# Substitutions in a nanobody against a Sphingobacterium receiver domain

The starting design is a 119-residue nanobody set against a mostly helical face of the Cyclic-phosphate processing Receiver domain-containing protein from Sphingobacterium. All structures and binding effects here are computed, not measured.

Target sequence: MEHNNKGIFLDDIRVPSDLSYYIPKEEITPYLLTNWIIIRNYPDFVAYISKNGIPSIISFDHDLGVNVDSTEAESGYDAVKYIVDFILEQKHPVLPQVLCHSQNPVGKTNILSYWNNFIKTLDKG

Starting nanobody: QVQLVESGGGLVQAGGSLRLSCGASGTISDIFEMGWYRQASGKQRELVASIFDDGSTIYADSVKGRFTISRDNAKNTVYLQMNSLKPEDTAVYYCKAHLIRRRRSYDYWGQGTQVTVSS

Predicted structure:
Amino acid sequence: MEHNNKGIFLDDIRVPSDLSYYIPKEEITPYLLTNWIIIRNYPDFVAYISKNGIPSIISFDHDLGVNVDSTEAESGYDAVKYIVDFILEQKHPVLPQVLCHSQNPVGKTNILSYWNNFIKTLDKG
Amino acid sequence: QVQLVESGGGLVQAGGSLRLSCGASGTISDIFEMGWYRQASGKQRELVASIFDDGSTIYADSVKGRFTISRDNAKNTVYLQMNSLKPEDTAVYYCKAHLIRRRRSYDYWGQGTQVTVSS
Repeated sequence: MEHNNKGIFLDDIRVPSDLSYYIPKEEITPYLLTNWIIIRNYPDFVAYISKNGIPSIISFDHDLGVNVDSTEAESGYDAVKYIVDFILEQKHPVLPQVLCHSQNPVGKTNILSYWNNFIKTLDKG
Repeated sequence: QVQLVESGGGLVQAGGSLRLSCGASGTISDIFEMGWYRQASGKQRELVASIFDDGSTIYADSVKGRFTISRDNAKNTVYLQMNSLKPEDTAVYYCKAHLIRRRRSYDYWGQGTQVTVSS
């Protein structure tokens, strides 16, 4: 029996339905089947995870805009680092499925490389 | 108990090149990632490049194509080759080692090396 698939969609502007223009059809299925919580910035992401724990799926964008003082905001790369640190602190961690919907190819590579290398550390144990 | 020693910083003209080195010593098993961050005067420290245990690399958008990170596993040394330098690259460059050991995360930082790019 399955549970509800709650997911975080981390993106400063878009919602999951916007992705049909950007994402290949073979990758769109999780975006259609997930009950998404839309989070617009890094501080709100941290607050959500701190209060609710890790959902079953997280889809990261990399570029999360700028702060009100025109400084560059923390990115999706910062968010994936936060998730890894959060998982390491849990006694019995449950790993999310990690997706990246960023159209920034450098940012997407950075997020997925960080996550995939982290997963390898768990497999070696 | 990891020590990081950076070298290779200095003054260089725009368009020039520098190569930074960071040697790691101490209890250096279980390195997850090593890399370089930089901090310009009045700004926050930002990622420049990192290299993971499996050899894969990441870069900030602003340096991709100009900087190359590499690692000599025999010496536990990480290099940052910086080409086509711009005045905007002026900053203190810090080496970082991130270890994951028995499900604990450890960060170690070097003291930094100044890179100054004149126009």

Numbering is sequential along each chain, not by an antibody scheme. Binder F32 in CDR1 lies against target Y114, N117, F118 and T121. CDR2 covers target Y77, N110, S113, Y114 and N117 and forms salt bridges to K120 and K124. CDR3 reaches target L88, Q90 and P93, while the framework meets Y77, N104 and V106.

## Trial 1: F52H/Y59R

Binder F52 rests against target S113, Y114 and N117, and binder Y59 makes a backbone hydrogen bond to target N110. Our model estimates that F52H/Y59R greatly diminishes binding. The variant cannot be placed reliably; a more polar residue at 52 may suit this patch poorly. The starting design remains the baseline.

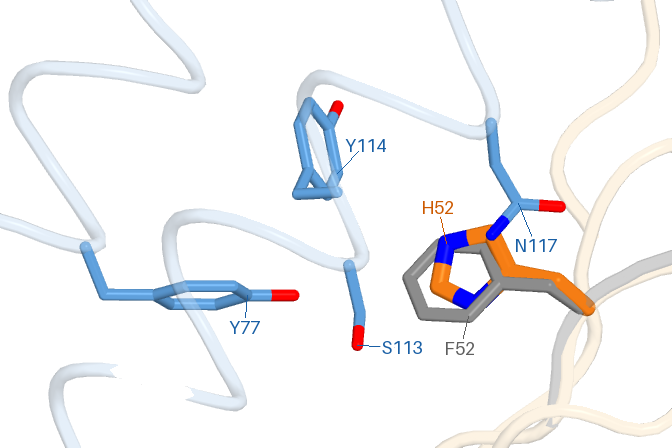
F52H overlaid on the earlier pose, with the old side chain gray, the new one orange and target Y77, S113, Y114 and N117 blue. Here and below, any dashes link polar atoms that lie close in one sampled model; the text goes by what most predictions agree on, which may be fewer bonds.

## Trial 2: F52Y/S56R

Binder F52 and S56 both meet target N117, the serine through a hydrogen bond. If F52Y/S56R is introduced, binding is predicted to weaken sharply. No dependable complex emerges, and the baseline stays. The added hydroxyl may be hard to bury, or arginine may be unwelcome near the target's lysines.

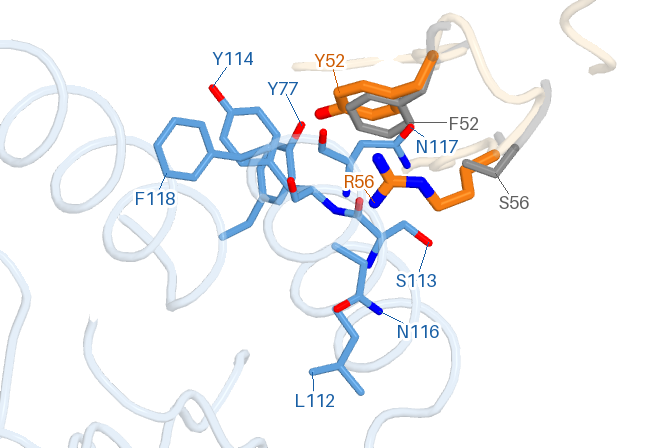
F52Y/S56R overlaid on the earlier pose, near target S113, Y114, N116 and N117.

## Trial 3: E33D/R104K

Binder E33 grazes target Y77 and Y114, while binder R104 has no consistent partner. Note on E33D/R104K: predicted affinity improves. D33 only brushes target Y114, and K104 target L88, so the contacts do not explain the gain. Both substitutions enter the baseline.

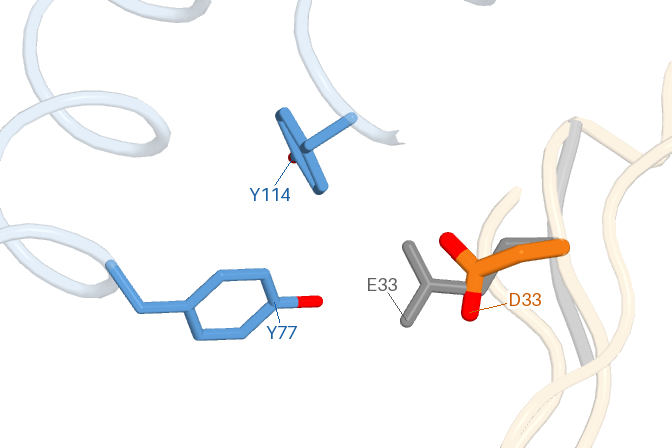
E33D beside target Y77 and Y114.

## Trial 4: F52L/D53S

Binder F52 covers target S113, Y114 and N117, and binder D53 forms a salt bridge with target K124. Our model estimates that F52L/D53S boosts binding.

L52 keeps the same partners, while S53 trades the salt bridge for a hydrogen bond to target N117. That asparagine also gains backbone hydrogen bonds from binder F32 and D54, though it loses its bond to S56. Its amide can both donate and accept, and satisfying it better may outweigh an exposed charge pair. Both substitutions carry forward.

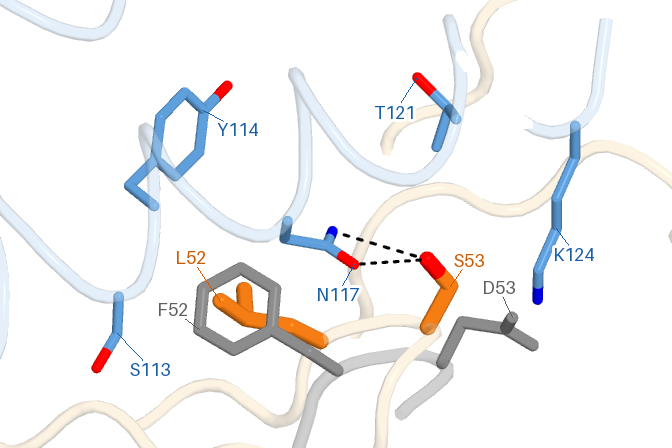
F52L/D53S with target S113, Y114, N117, T121 and K124.

## Trial 5: F32Y/R103H

Binder F32 sits against target Y114, N117, F118 and T121, and binder R103 hydrogen-bonds to the backbone of target Q90. With F32Y/R103H, binding is expected to weaken greatly.

Y32 bonds to the backbone of target Y114 and F118, and binder H98 gains a bond to target D85, but H103 merely skims target L88 and E89. Losing arginine's reach may cost more than the new bonds return. The baseline is unchanged.

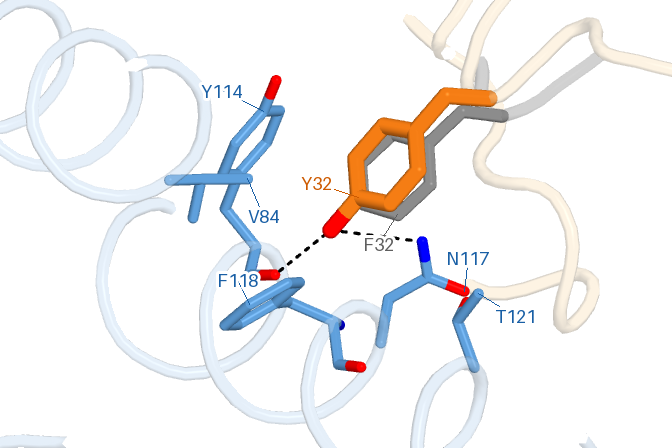
F32Y among target V84, Y114, N117, F118 and T121.

## Trial 6: Y59W/I100V

Binder Y59 bonds through its backbone to target N110, and binder I100 leans on target L88. Note on Y59W/I100V: modelled affinity improves.

Both contacts persist. Elsewhere, binder F32 leaves target N117 and reaches V84, binder D33 bonds to target Y114, and binder Q44 bonds to the backbone of target E72. Binder D61 loses its bond to target N104. A small reseating of the nanobody may account for the gain. Both substitutions are kept.

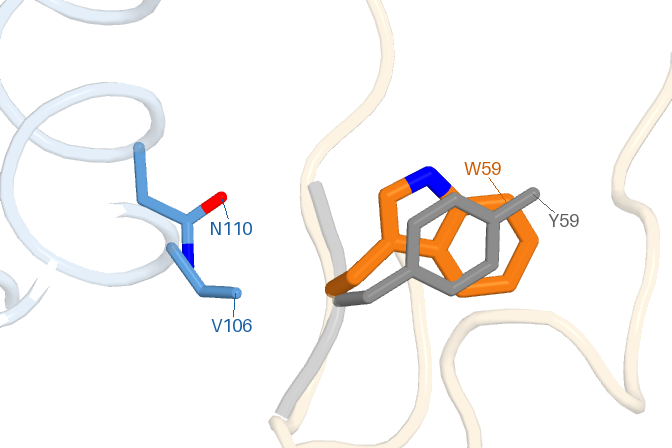
Y59W near target V106 and N110.

## Trial 7: I58S/K104N

Binder I58 lies against target Y77 and N110, while binder K104 just reaches target E89. Our model estimates that I58S/K104N severely diminishes binding. The variant's placement is uncertain, but serine probably cannot cover the target's tyrosine ring as isoleucine does. The baseline stands.

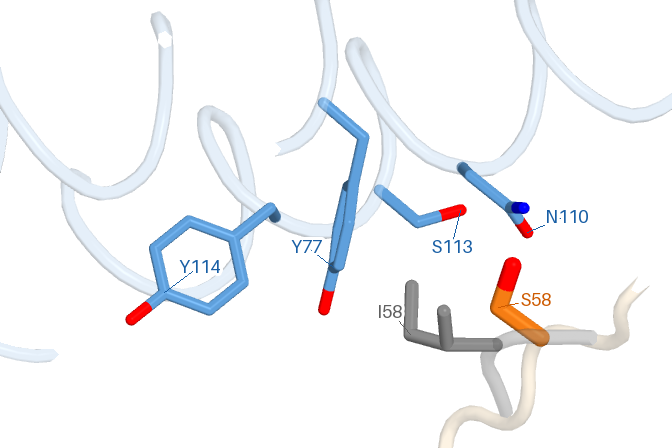
I58S overlaid on the earlier pose, with target Y77, N110, S113 and Y114.

## Trial 8: F32G/V100L

Binder F32 nestles among target V84, Y114, F118 and T121, and binder V100 meets target L88. If F32G/V100L is introduced, predicted binding falls steeply. No convincing complex results. Glycine likely leaves the hydrophobic patch uncovered and loosens CDR1, although leucine may also contribute. Neither substitution is kept.

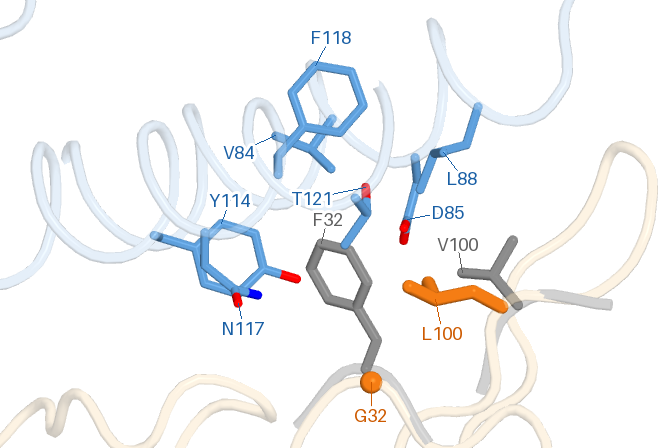
F32G/V100L overlaid on the earlier pose, near target V84, L88, Y114 and F118.

## Trial 9: L52Q/D54Y

Binder L52 contacts target S113, Y114 and N117. Binder D54 makes a backbone hydrogen bond to target N117 and a salt bridge to K120. Note on L52Q/D54Y: computed affinity weakens greatly. The new contacts cannot be assigned; a polar amide at 52 or a bulky ring at 54 could disturb the fit around target N117. The baseline holds.

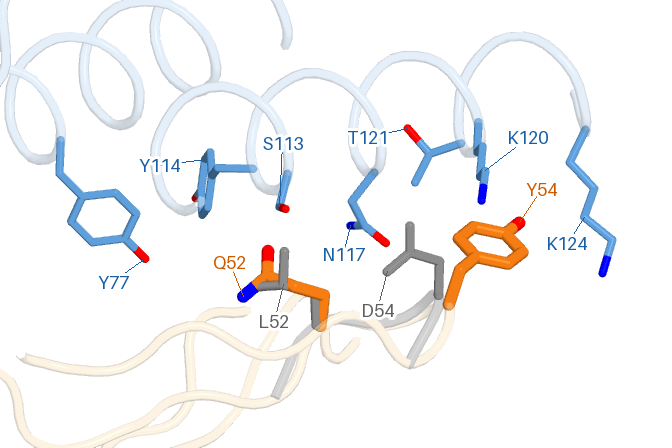
L52Q/D54Y with target S113, Y114, N117 and K120.

## Trial 10: F32E/I58T

Binder F32 touches target V84, Y114, F118 and T121, and binder I58 covers target Y77 and N110. Our model estimates that F32E/I58T sharply diminishes binding. No trustworthy arrangement appears. Placing a charge among nonpolar groups is probably costly, as is shrinking the side chain over target Y77. Both substitutions are dropped.

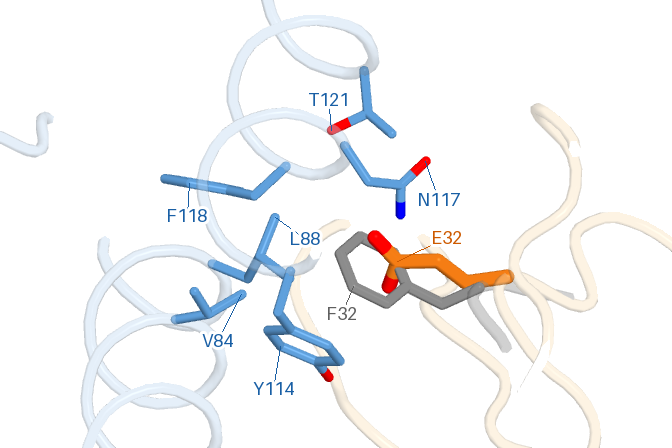
F32E overlaid on the earlier pose, among target V84, L88, Y114 and F118.

## Trial 11: D54N/T57Y

Binder D54 engages target N117 and K120, while binder T57 lightly contacts target N110. With D54N/T57Y, binding is predicted to be much weaker. The binding geometry is unresolved. Asparagine cannot keep the salt bridge and tyrosine may crowd CDR2, but neither can be singled out as the cause. The baseline stays.

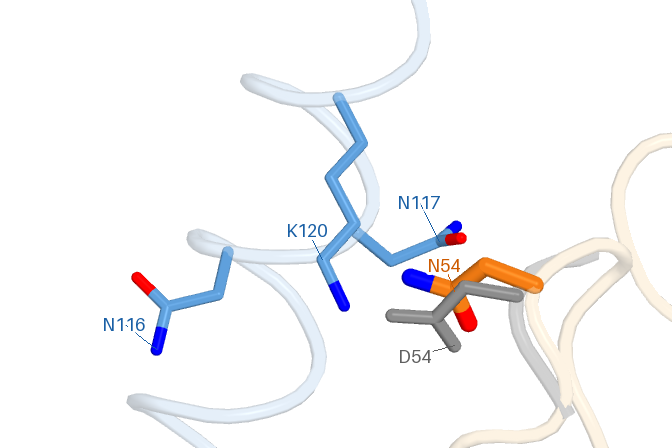
D54N overlaid on the earlier pose, beside target N116, N117 and K120.

## Trial 12: F32Y/T57E

Binder F32 rests on target V84, Y114, F118 and T121, and binder T57 grazes target N110. Note on F32Y/T57E: predicted affinity stays about the same.

Y32 keeps those partners and adds target L88, while E57 remains peripheral. Tyrosine appears tolerable here, which casts suspicion on R103H in trial 5, although that baseline differs. Neither substitution carries forward.

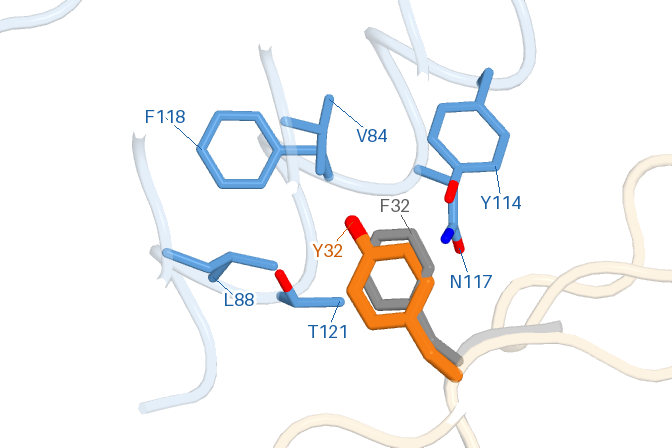
F32Y with target V84, L88, Y114, F118 and T121.

## Trial 13: F32L/L52V

Binder F32 and L52 share target Y114, with the former also reaching V84 and F118 and the latter S113 and N117. Our model estimates that F32L/L52V greatly diminishes binding. The variant has no reliable placement. Both replacements are hydrophobic but smaller, suggesting that size and shape also matter. The baseline is retained.

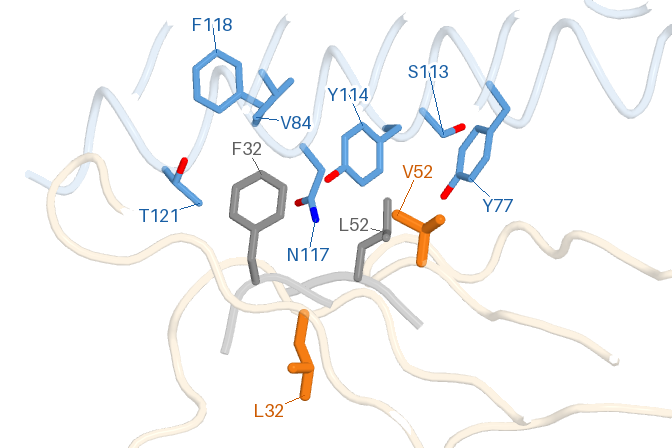
F32L/L52V overlaid on the earlier pose, near target V84, S113, Y114, N117 and F118.

## Trial 14: D54Q/S56Y

Binder D54 bonds to target N117 and pairs with K120, while binder S56 hardly reaches target S113. If D54Q/S56Y is introduced, binding is expected to improve.

Q54 loses the salt bridge but keeps the backbone bond to target N117, lies along K120 and T121, and hydrogen-bonds to K124. Y56 spreads across target S113, N116, N117 and K120. Binder S53 adds a backbone bond to target N117, while binder F32 and L52 release target T121 and S113, respectively. Broader coverage of the helix likely helps, and a charge at 54 appears dispensable. Both substitutions join the baseline.

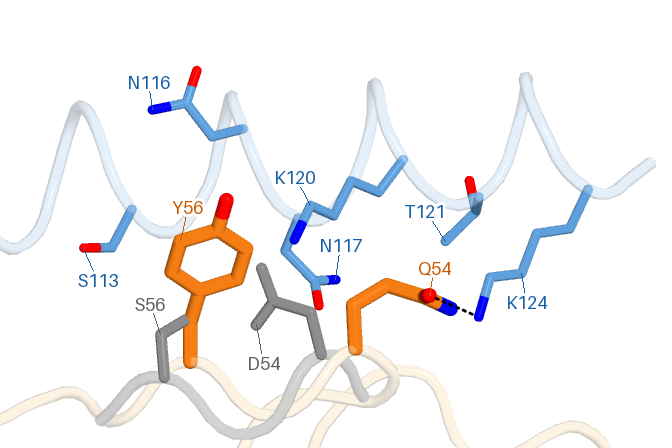
D54Q/S56Y with target S113, N116, N117, K120, T121 and K124.

## Trial 15: H98F/S105P

Binder H98 hydrogen-bonds to target D85, and binder S105 bonds to target E89 through both backbone and side chain. Note on H98F/S105P: predicted affinity drops sharply.

F98 only brushes target D85, L88 and Y114, and P105 rests against target L88 and E89. Binder F32 loses target V84 and L88, and binder D33 its bond to target Y114. Neither new residue can donate a hydrogen bond, which probably leaves the target's carboxylates poorly satisfied. The baseline is unchanged.

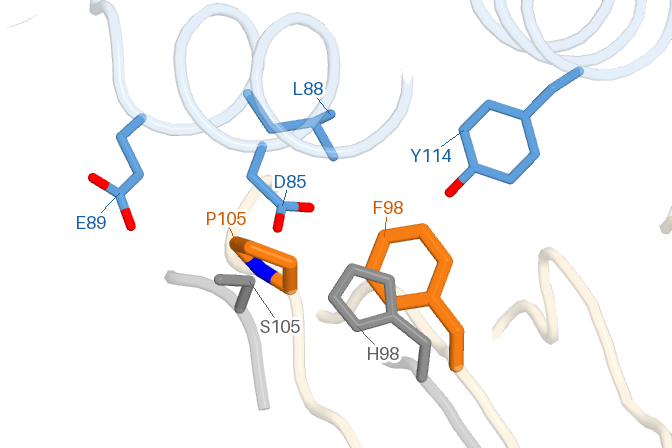
H98F/S105P beside target D85, L88, E89 and Y114.

## Final design: E33D/F52L/D53S/D54Q/S56Y/Y59W/I100V/R104K

The best design comes from trial 14 and is predicted to bind far better than the start, with a confidently modelled interface.

Final nanobody: QVQLVESGGGLVQAGGSLRLSCGASGTISDIFDMGWYRQASGKQRELVASILSQGYTIWADSVKGRFTISRDNAKNTVYLQMNSLKPEDTAVYYCKAHLVRRRKSYDYWGQGTQVTVSS

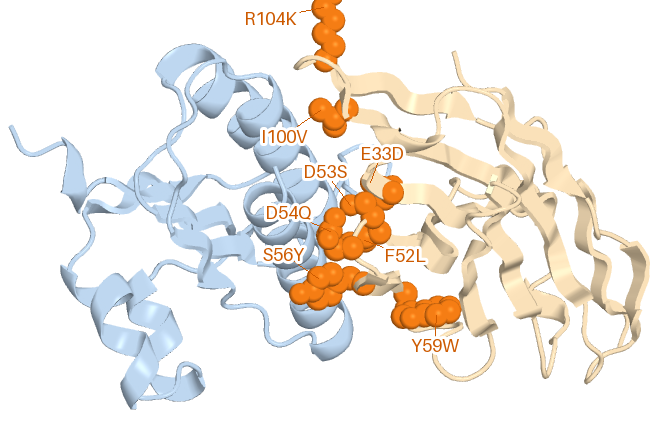
The final complex, with the target pale blue, the binder pale orange and side chains that differ from the start as orange spheres.

## What this target wants

Because substitutions come in pairs, preferences at single positions are inferences. The predictions favor an aromatic ring at binder 32 against target V84, L88, Y114 and F118, leucine at 52 beside target Y114, and isoleucine at 58 over target Y77. A compact hydrophobic residue at binder 100 suits target L88.

Around this core, they favor binder S53 and Q54 hydrogen-bonding to target N117, with Y56 lying along the same helix. Binder D33 supplies an acceptor for target Y114, H98 and S105 supply donors for target D85 and E89, and the long R103 reaches target E89 and K91.

They disfavor pairs that shrink or charge binder 32, make 52 polar or as small as valine, put a small polar residue at 58, or strip CDR3 of its hydrogen-bond donors.